Target, DUF3813 domain-containing protein: MGNLLFQQARDAVENAVSCSSGTEQQDLVYRAKNALQSAYANSSTAEKVQLREMQEQLQNITNLH

Starting nanobody binder, numbered sequentially along the chain: EVQLVESGGGLVQAGGSLRLFCAASGFTSPNADMAWLRQAPGKRREWVADITGDGSTNYADSVKDRFTISRDNAKNTVSLQMNSLKPEDTAIYFCARVEFDDDDDDEPGLPFKVYWGQGTQVTVSS

In silico complex, binder last:
């Protein structure tokens, strides 16, 4: 059984990363960051590694702007 | 200075075995969770195995029953015994360490950091 909050965070990050609209992307990044915060508490070690990488992806998007 | 250093990689024939090591230095947490991940050419990095501070282990299905993760807390090392190696196991293998950060920082973010080694190449020939 997968961690539902982890799956939601992954989907949110993919939406933010694949978005081509700068204004929509900012909203998607915000939502993705919140989803990451919700997911970590019950995450496995494997999931924590992935959550951290996703946070860094979002920071890279933010730093470009 | 904190550091993770992987070793033990190399070239091995299919069906053979290798043992990888990850040495941690400079960390103040004695029993952080540790993981092995791998990245094959042209593929995303994938989780292989992890071991918690209290010794619980988890494995990816593709390596279960062939790979064994273990830790030596006195030496601050984690190892990965790899048996019955297949060409599809060819990859750069990375050690990762999860460190919780309890510093009260205003910056929004996850309450942990992941540290990475530089990786060690494993090549399995057919």
């Amino acid at each position: 059984m997968g961690n539902l909050l982890f799956q939601q965070a992954r989907d949110a990050v993919e939406n933010a990363v694949s978005c081509s609209s700068g204004t929509e992307q900012q909203d998607l990044v915000y939502r993705a960051k919140n989803a990451l915060q919700s997911a970590y508490a019950n995450s496995s070690t494997a999931e924590k590694v992935q959550l951290r990488e996703m946070q860094e992806q979002l920071q890279n998007i933010t730093n470009l702007h | 200075e904190v550091q993770l250093v992987e070793s033990g990689g190399g070239l091995v024939q299919a069906g053979g075995s290798l043992r990888l090591f990850c040495a941690a230095s400079g960390f103040t947490s004695p029993n952080a969770d540790m993981a092995w991940l791998r990245q094959a050419p042209g593929k995303r990095r994938e989780w292989v195995a992890d071991i918690t501070g209290d010794g619980s282990t988890n494995y990816a299905d593709s390596v279960k029953d062939r790979f064994t993760i273990s830790r030596d807390n006195a030496k601050n090392t984690v190892s990965l015994q790899m048996n019955s190696l297949k060409p599809e196991d060819t990859a750069i293998y990375f050690c990762a360490r999860v460190e919780f950060d309890d510093d009260d920082d205003d910056e929004p973010g996850l309450p942990f950091k992941v540290y990475w080694g530089q990786g060690t190449q494993v090549t399995v020939s057919s």

All structures, and all judgments of whether binding rises, falls or holds, are computed rather than measured.

## Design 1

With T to H at position 52 and V to E at position 114, is the binder predicted to be stronger or weaker than the starting design?

Result: Much weaker. Binder V114, in the CDR3 loop, rests against target V49 and R52, while binder T52 only grazes target T45. The variant cannot be placed reliably on the target. A charge beside nonpolar V49 may be costly, but neither replacement is tested alone.

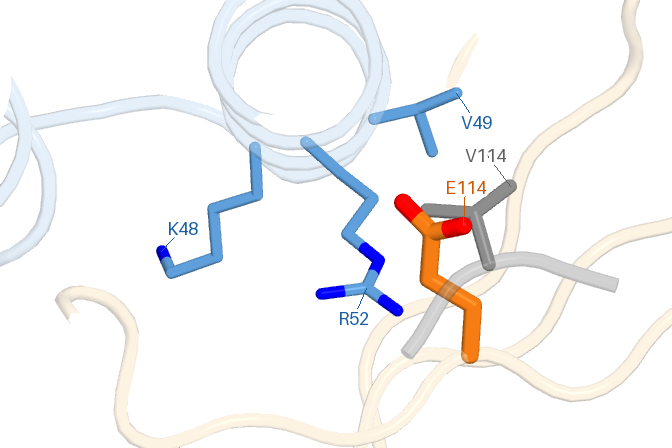
V to E at position 114 (old side chain gray, new orange), with target K48, V49 and R52 in blue. Dashes in these pictures mark polar contacts in a single prediction; the text counts only contacts that most of the models share.

## Design 2

Is complex formation favoured or disfavoured by A to S at position 32 and G to D at position 109?

Result: Favoured in the prediction, and both replacements carry forward. In CDR3, binder D109 keeps glycine's backbone hydrogen bond to target Q37, adds a salt bridge to target R52, and both touches and hydrogen-bonds to target Q55. Binder F112 also gains packing against R52. Position 32, in CDR1, has no steady contact before or after, so the new charge pair is the likelier cause.

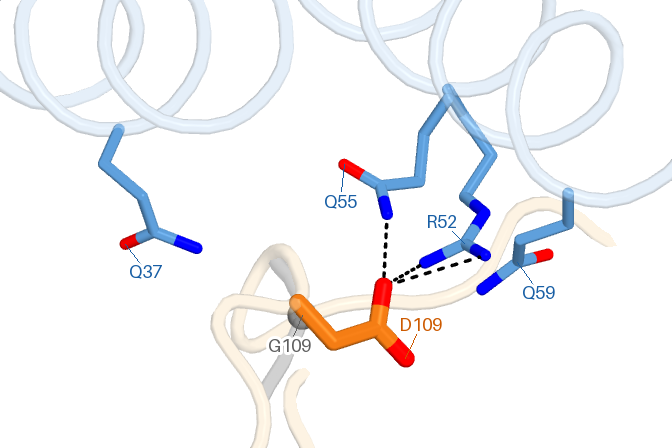
G to D at position 109, with target Q37, R52, Q55 and Q59.

## Design 3

How do D to Q at position 33 and V to Q at position 114 affect the bound state?

Result: The modelled bound state is greatly destabilised. Beforehand, binder D33 in CDR1 hydrogen-bonds to target T45, and binder V114 lies against target V49 and R52. No dependable arrangement emerges afterwards. The longer, polar glutamine may fit poorly at either site.

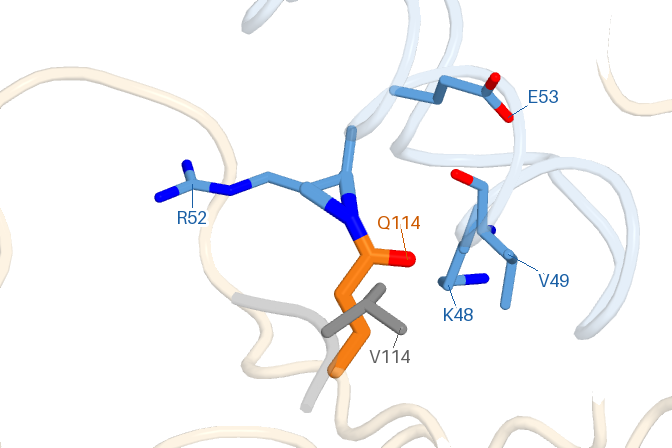
V to Q at position 114, with target K48, V49, R52 and E53.

## Design 4

If built, would a binder with A to T at position 35, D to S at position 109 and F to Q at position 112 beat the best design so far?

Result: Probably not; it is predicted to fall far short. Binder A35 hardly reaches target T45, but the other replacements remove the charge paired with target R52 and the ring lying against target Y40, K48 and R52. Either loss could matter, and there is no trustworthy model of the new complex.

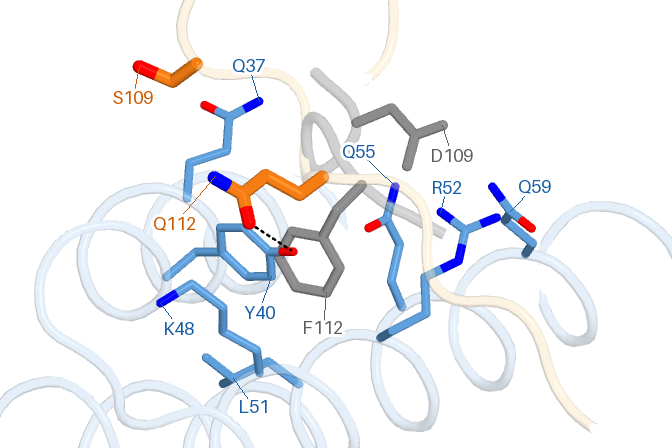
F to Q at position 112 and D to S at position 109, with target Q37, Y40, K48, L51, R52, Q55 and Q59.

## Design 5

Any binding penalty from D to K at position 109?

Result: Yes, a large predicted penalty. Aspartate's bonds to target Q37, R52 and Q55 give way to a glancing contact with Q37. Neighbours shift too: binder L110 leaves target L36 and meets R52, and binder F100 loses target K48. A positive lysine is probably a poor partner for the positive R52.

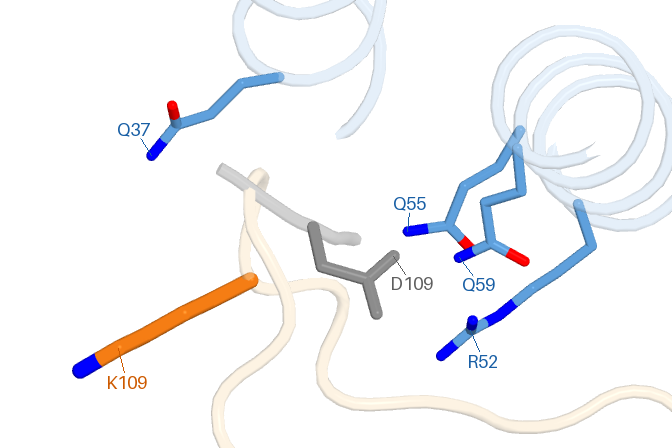
D to K at position 109, with target Q37, R52, Q55 and Q59.

## Design 6

Do V to I at position 98, F to Y at position 112 and K to R at position 113 make a stronger or weaker binder than the best design so far?

Result: Stronger, by prediction, and all three CDR3 replacements are kept. Binder I98 nestles against target T45 and K48, which the shorter valine scarcely reaches. Binder Y112 retains phenylalanine's contacts and adds a hydrogen bond to the backbone of target K48. Position 113 still holds a positive charge near target R52. The fuller packing and the added hydroxyl may both help, but their effects are not separated.

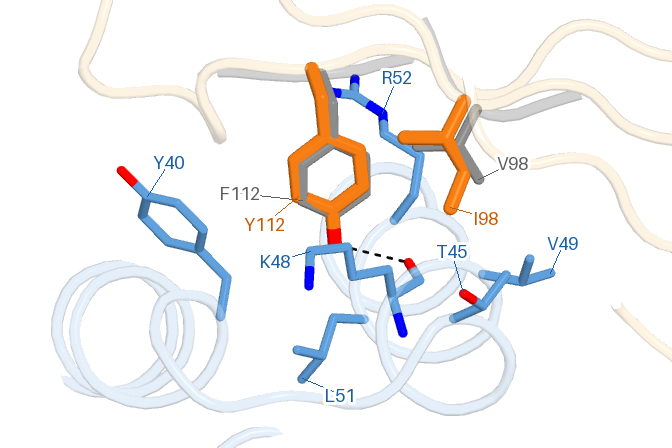
F to Y at position 112 and V to I at position 98, with target Y40, T45, K48, V49, L51 and R52.

## Design 7

Do F to R at position 100 and V to Y at position 114 favour or disfavour complex formation?

Result: They strongly disfavour it in the prediction. Binder F100 ordinarily leans on target K48, and binder V114 on target V49 and R52, but the variant finds no convincing placement. Arginine may repel K48, or tyrosine may be too bulky for valine's space.

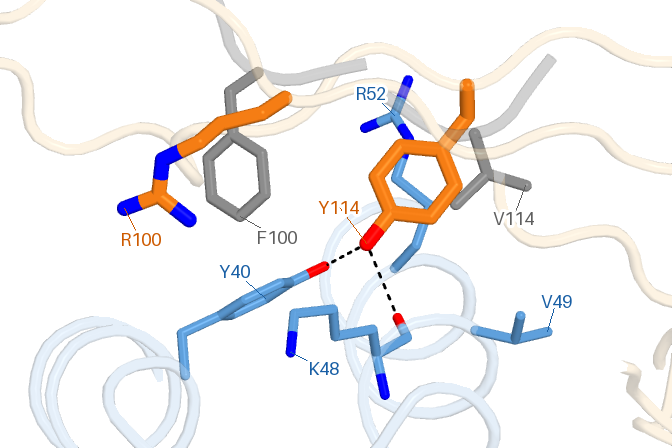
V to Y at position 114 and F to R at position 100, with target Y40, K48, V49 and R52.

## Design 8

What is the impact of P to Q at position 108 on the bound state?

Result: The computed bound state is stabilised, and this becomes the best design so far. The CDR3 proline only brushes target K33, Q37 and Q55. Glutamine lies against target Y30 and K33 and hydrogen-bonds to target N34 and the Y30 backbone, while its own backbone bonds to target Q55. Its long, amide-tipped side chain appears to extend the interface along the target helix.

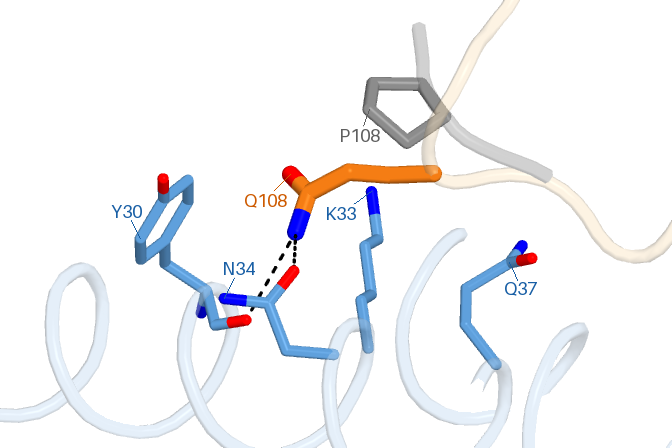
P to Q at position 108, with target Y30, K33, N34 and Q37.

## Design 9

Would a binder built with D to G at position 109 outdo the best design so far?

Result: Probably not; it is expected to bind less well. Glycine keeps the backbone bond to target Q37 but loses the salt bridge to target R52 and the hydrogen bond that aspartate now makes to target Q59. Binder Q108 also loses its hold on target Y30 and K33. This lone reversal supports crediting aspartate for the gain in design 2.

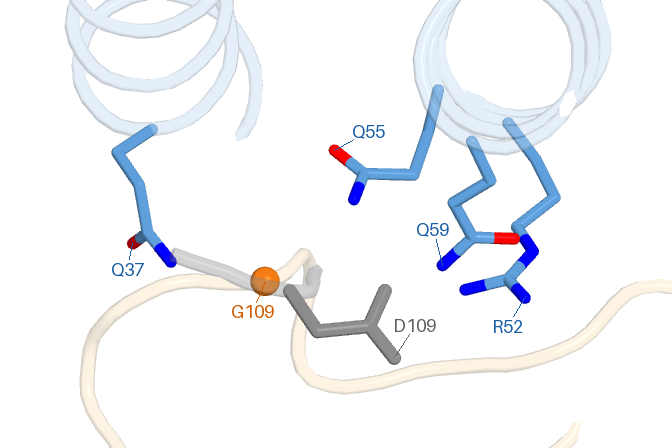
D to G at position 109, with target Q37, R52, Q55 and Q59.

## Design 10

Does Y to Q at position 112 carry a binding penalty?

Result: Yes, a heavy one is predicted. Tyrosine sits against target Y40, K48 and R52 and hydrogen-bonds to the K48 backbone. With glutamine, no reliable complex is found. Glutamine can also form hydrogen bonds, so the broad aromatic surface is probably what is missed.

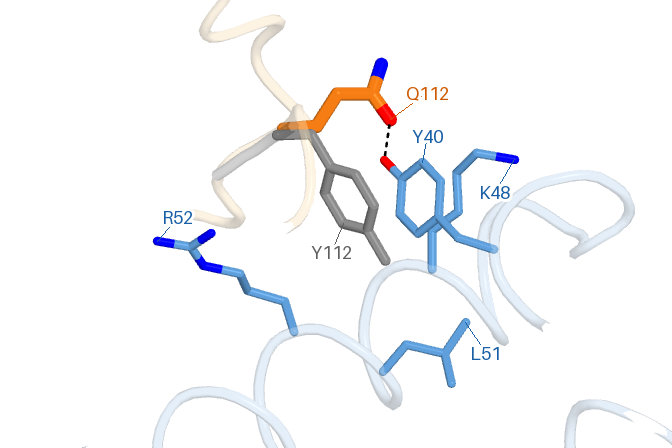
Y to Q at position 112, with target Y40, K48, L51 and R52.

## Design 11

With D to H at position 50, I to H at position 98 and Y to R at position 112, is binding stronger or weaker than in the best design so far?

Result: Far weaker, as modelled. Binder D50 in CDR2 and I98 normally meet target T45, while I98 and Y112 meet target K48. The new contacts are too uncertain to describe. Trading the ring at 112 for a positive charge near target K48 and R52 is a plausible cause, though the histidines may contribute.

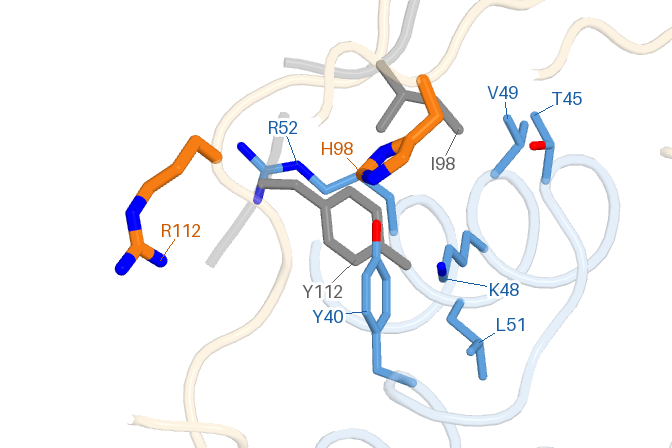
I to H at position 98 and Y to R at position 112, with target Y40, T45, K48, V49, L51 and R52.

## Design 12

Is complex formation favoured or disfavoured by L to F at position 110?

Result: Strongly disfavoured in the model. The CDR3 leucine fits among target L36, Q37, Y40, L51 and Q55. Phenylalanine loses Q37 and Y40 while picking up target R52, and binder Q108 loses its bonds to target Y30 and N34. Both side chains are hydrophobic, so shape seems to matter: the larger, flat ring may displace the loop.

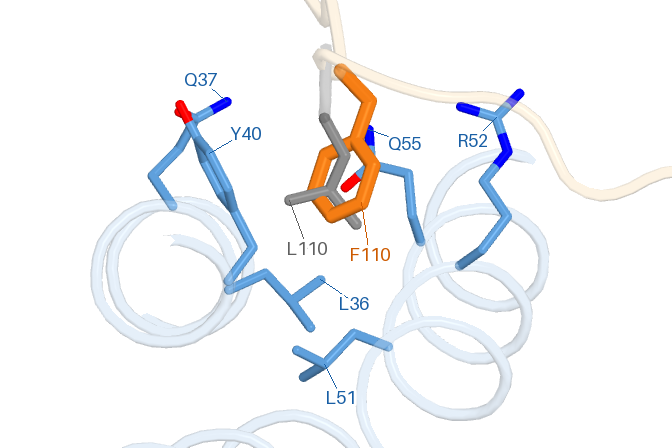
L to F at position 110, with target L36, Q37, Y40, L51, R52 and Q55.

## Design 13

What happens to the bound state with D to H at position 50 and P to Y at position 111?

Result: It is predicted to be severely destabilised. Binder H50 still contacts target T45, but Y111 in CDR3 gives up proline's packing against target Y40 and merely skims target Q37. Binder I98 and F100 lose target T45 and K48, respectively. Proline's rigid ring may help shape the loop, although histidine cannot be ruled out as a cause.

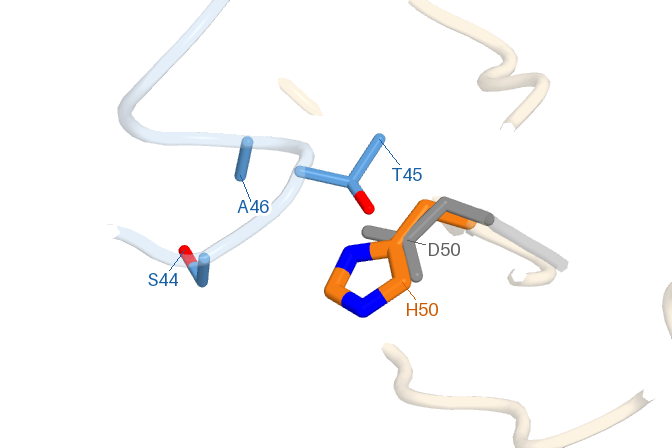
D to H at position 50, with target S44, T45 and A46.

## Design 14

If built, would the variant with I to L at position 98 beat the best design so far?

Result: Probably not; they are predicted to be about even, and isoleucine stays. Both side chains contact target T45 and K48, suggesting that this site accepts either branching pattern in a nonpolar residue of this size.

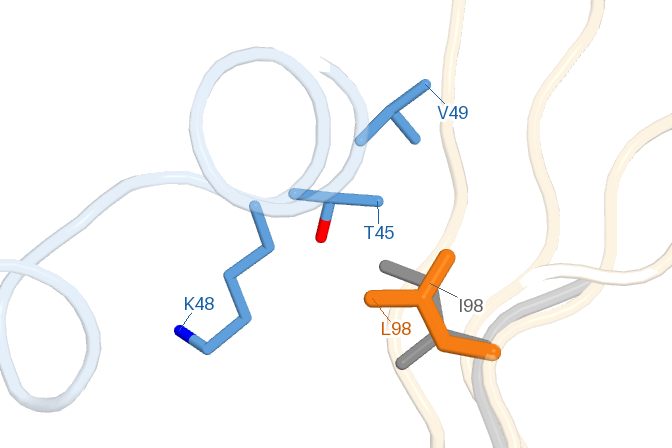
I to L at position 98, with target T45, K48 and V49.

## Design 15

Any binding penalty from L to V at position 110 and R to K at position 113?

Result: Yes, a penalty is predicted. Binder V110 still touches target L36 and Y40 but no longer packs against target Q37, L51 or Q55, though its backbone bonds to Q55. Binder K113 largely withdraws from target R52, and binder D109 loses its salt bridge there. Valine may be too short for its site, but lysine could share the blame.

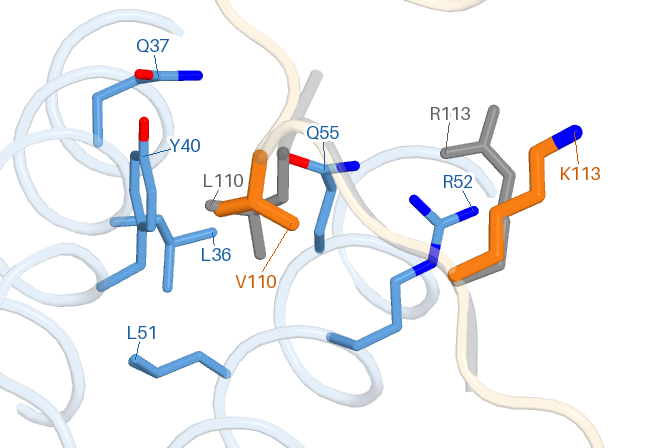
L to V at position 110 and R to K at position 113, with target L36, Q37, Y40, L51, R52 and Q55.

## Design 16

Do Q to P at position 108, D to G at position 109 and R to E at position 113 give a stronger or weaker binder than the best design so far?

Result: Weaker, by prediction. Binder P108 touches target Y30, K33 and N34 without glutamine's hydrogen bonds, and binder G109 makes only a backbone bond to K33. Binder E113 forms a salt bridge with target R52 but sits near the negative target E56. The new charge pair apparently cannot make up for what is lost.

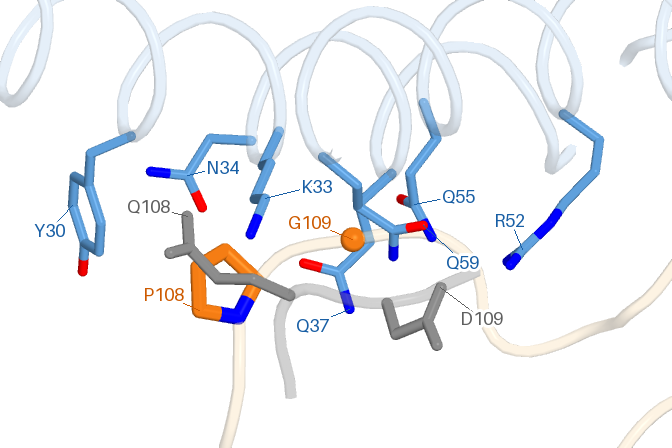
Q to P at position 108 and D to G at position 109, with target Y30, K33, N34, Q37, R52, Q55 and Q59.

## Design 17

Is complex formation favoured or disfavoured by F to E at position 100 and Q to F at position 108?

Result: Heavily disfavoured, as computed. Binder E100 loses phenylalanine's contact with target K48 and forms no steady substitute, despite their opposite charges. Binder F108 covers target Y30, K33 and N34 and makes backbone bonds to target Q37 and Q55, but lacks glutamine's bonds to Y30 and N34. Either loss may account for the drop.

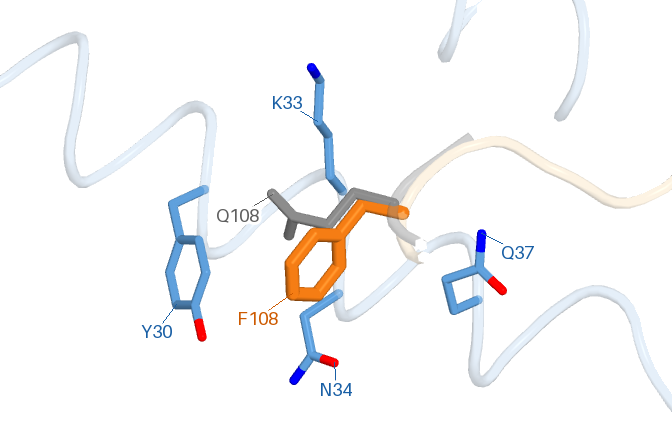
Q to F at position 108, with target Y30, K33, N34 and Q37.

## Design 18

How do D to Y at position 33 and F to T at position 100 affect the bound state?

Result: The modelled bound state is destabilised. Binder Y33 only grazes target T45, where aspartate makes a hydrogen bond, and the small T100 loses the contact with target K48. Both losses plausibly contribute.

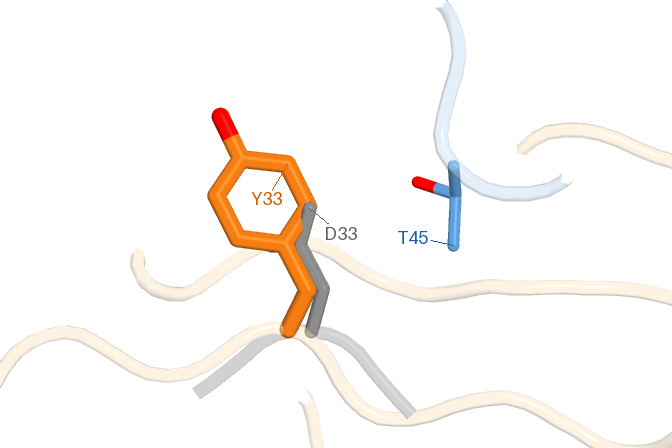
D to Y at position 33, with target T45.

## The final design

The best overall is design 8, predicted to bind far better than the start. It carries A to S at position 32, V to I at position 98, P to Q at position 108, G to D at position 109, F to Y at position 112 and K to R at position 113.

Final sequence: EVQLVESGGGLVQAGGSLRLFCAASGFTSPNSDMAWLRQAPGKRREWVADITGDGSTNYADSVKDRFTISRDNAKNTVSLQMNSLKPEDTAIYFCARIEFDDDDDDEQDLPYRVYWGQGTQVTVSS

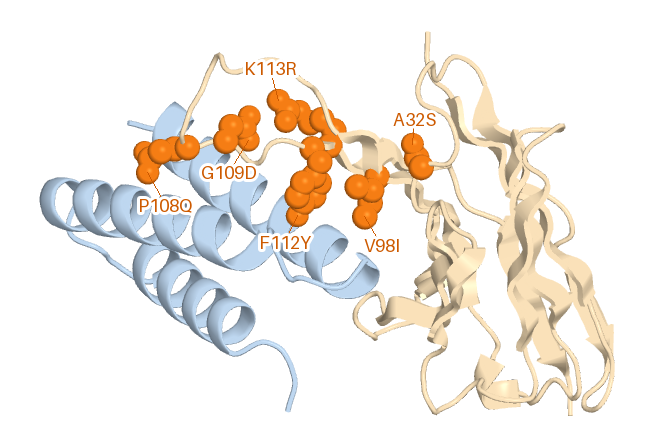
The final complex, with the target pale blue, the binder pale orange and side chains that differ from the start as orange spheres.

## What does this target want from a binder?

The predictions favour an interface carried mainly by CDR3 against the target's helices. Single replacements give the clearest support for four binder residues. These are a hydrogen-bonding glutamine at 108 for target Y30 and N34, a negative aspartate at 109 for target R52, a leucine at 110 among target L36, Y40 and L51, and an aromatic ring at 112 against target Y40, K48 and R52. At binder position 98, isoleucine and leucine serve about equally.

Evidence from combined replacements, which is less certain, favours keeping binder D33 for its bond to target T45, along with nonpolar F100, P111 and V114 against target K48, Y40 and V49, respectively.

The predictions argue against a positive charge or a missing side chain at 109, a bulky ring at 110 and loss of the ring at 112. More tentatively, they discourage a shorter side chain at 110 and polar or large ones at 114.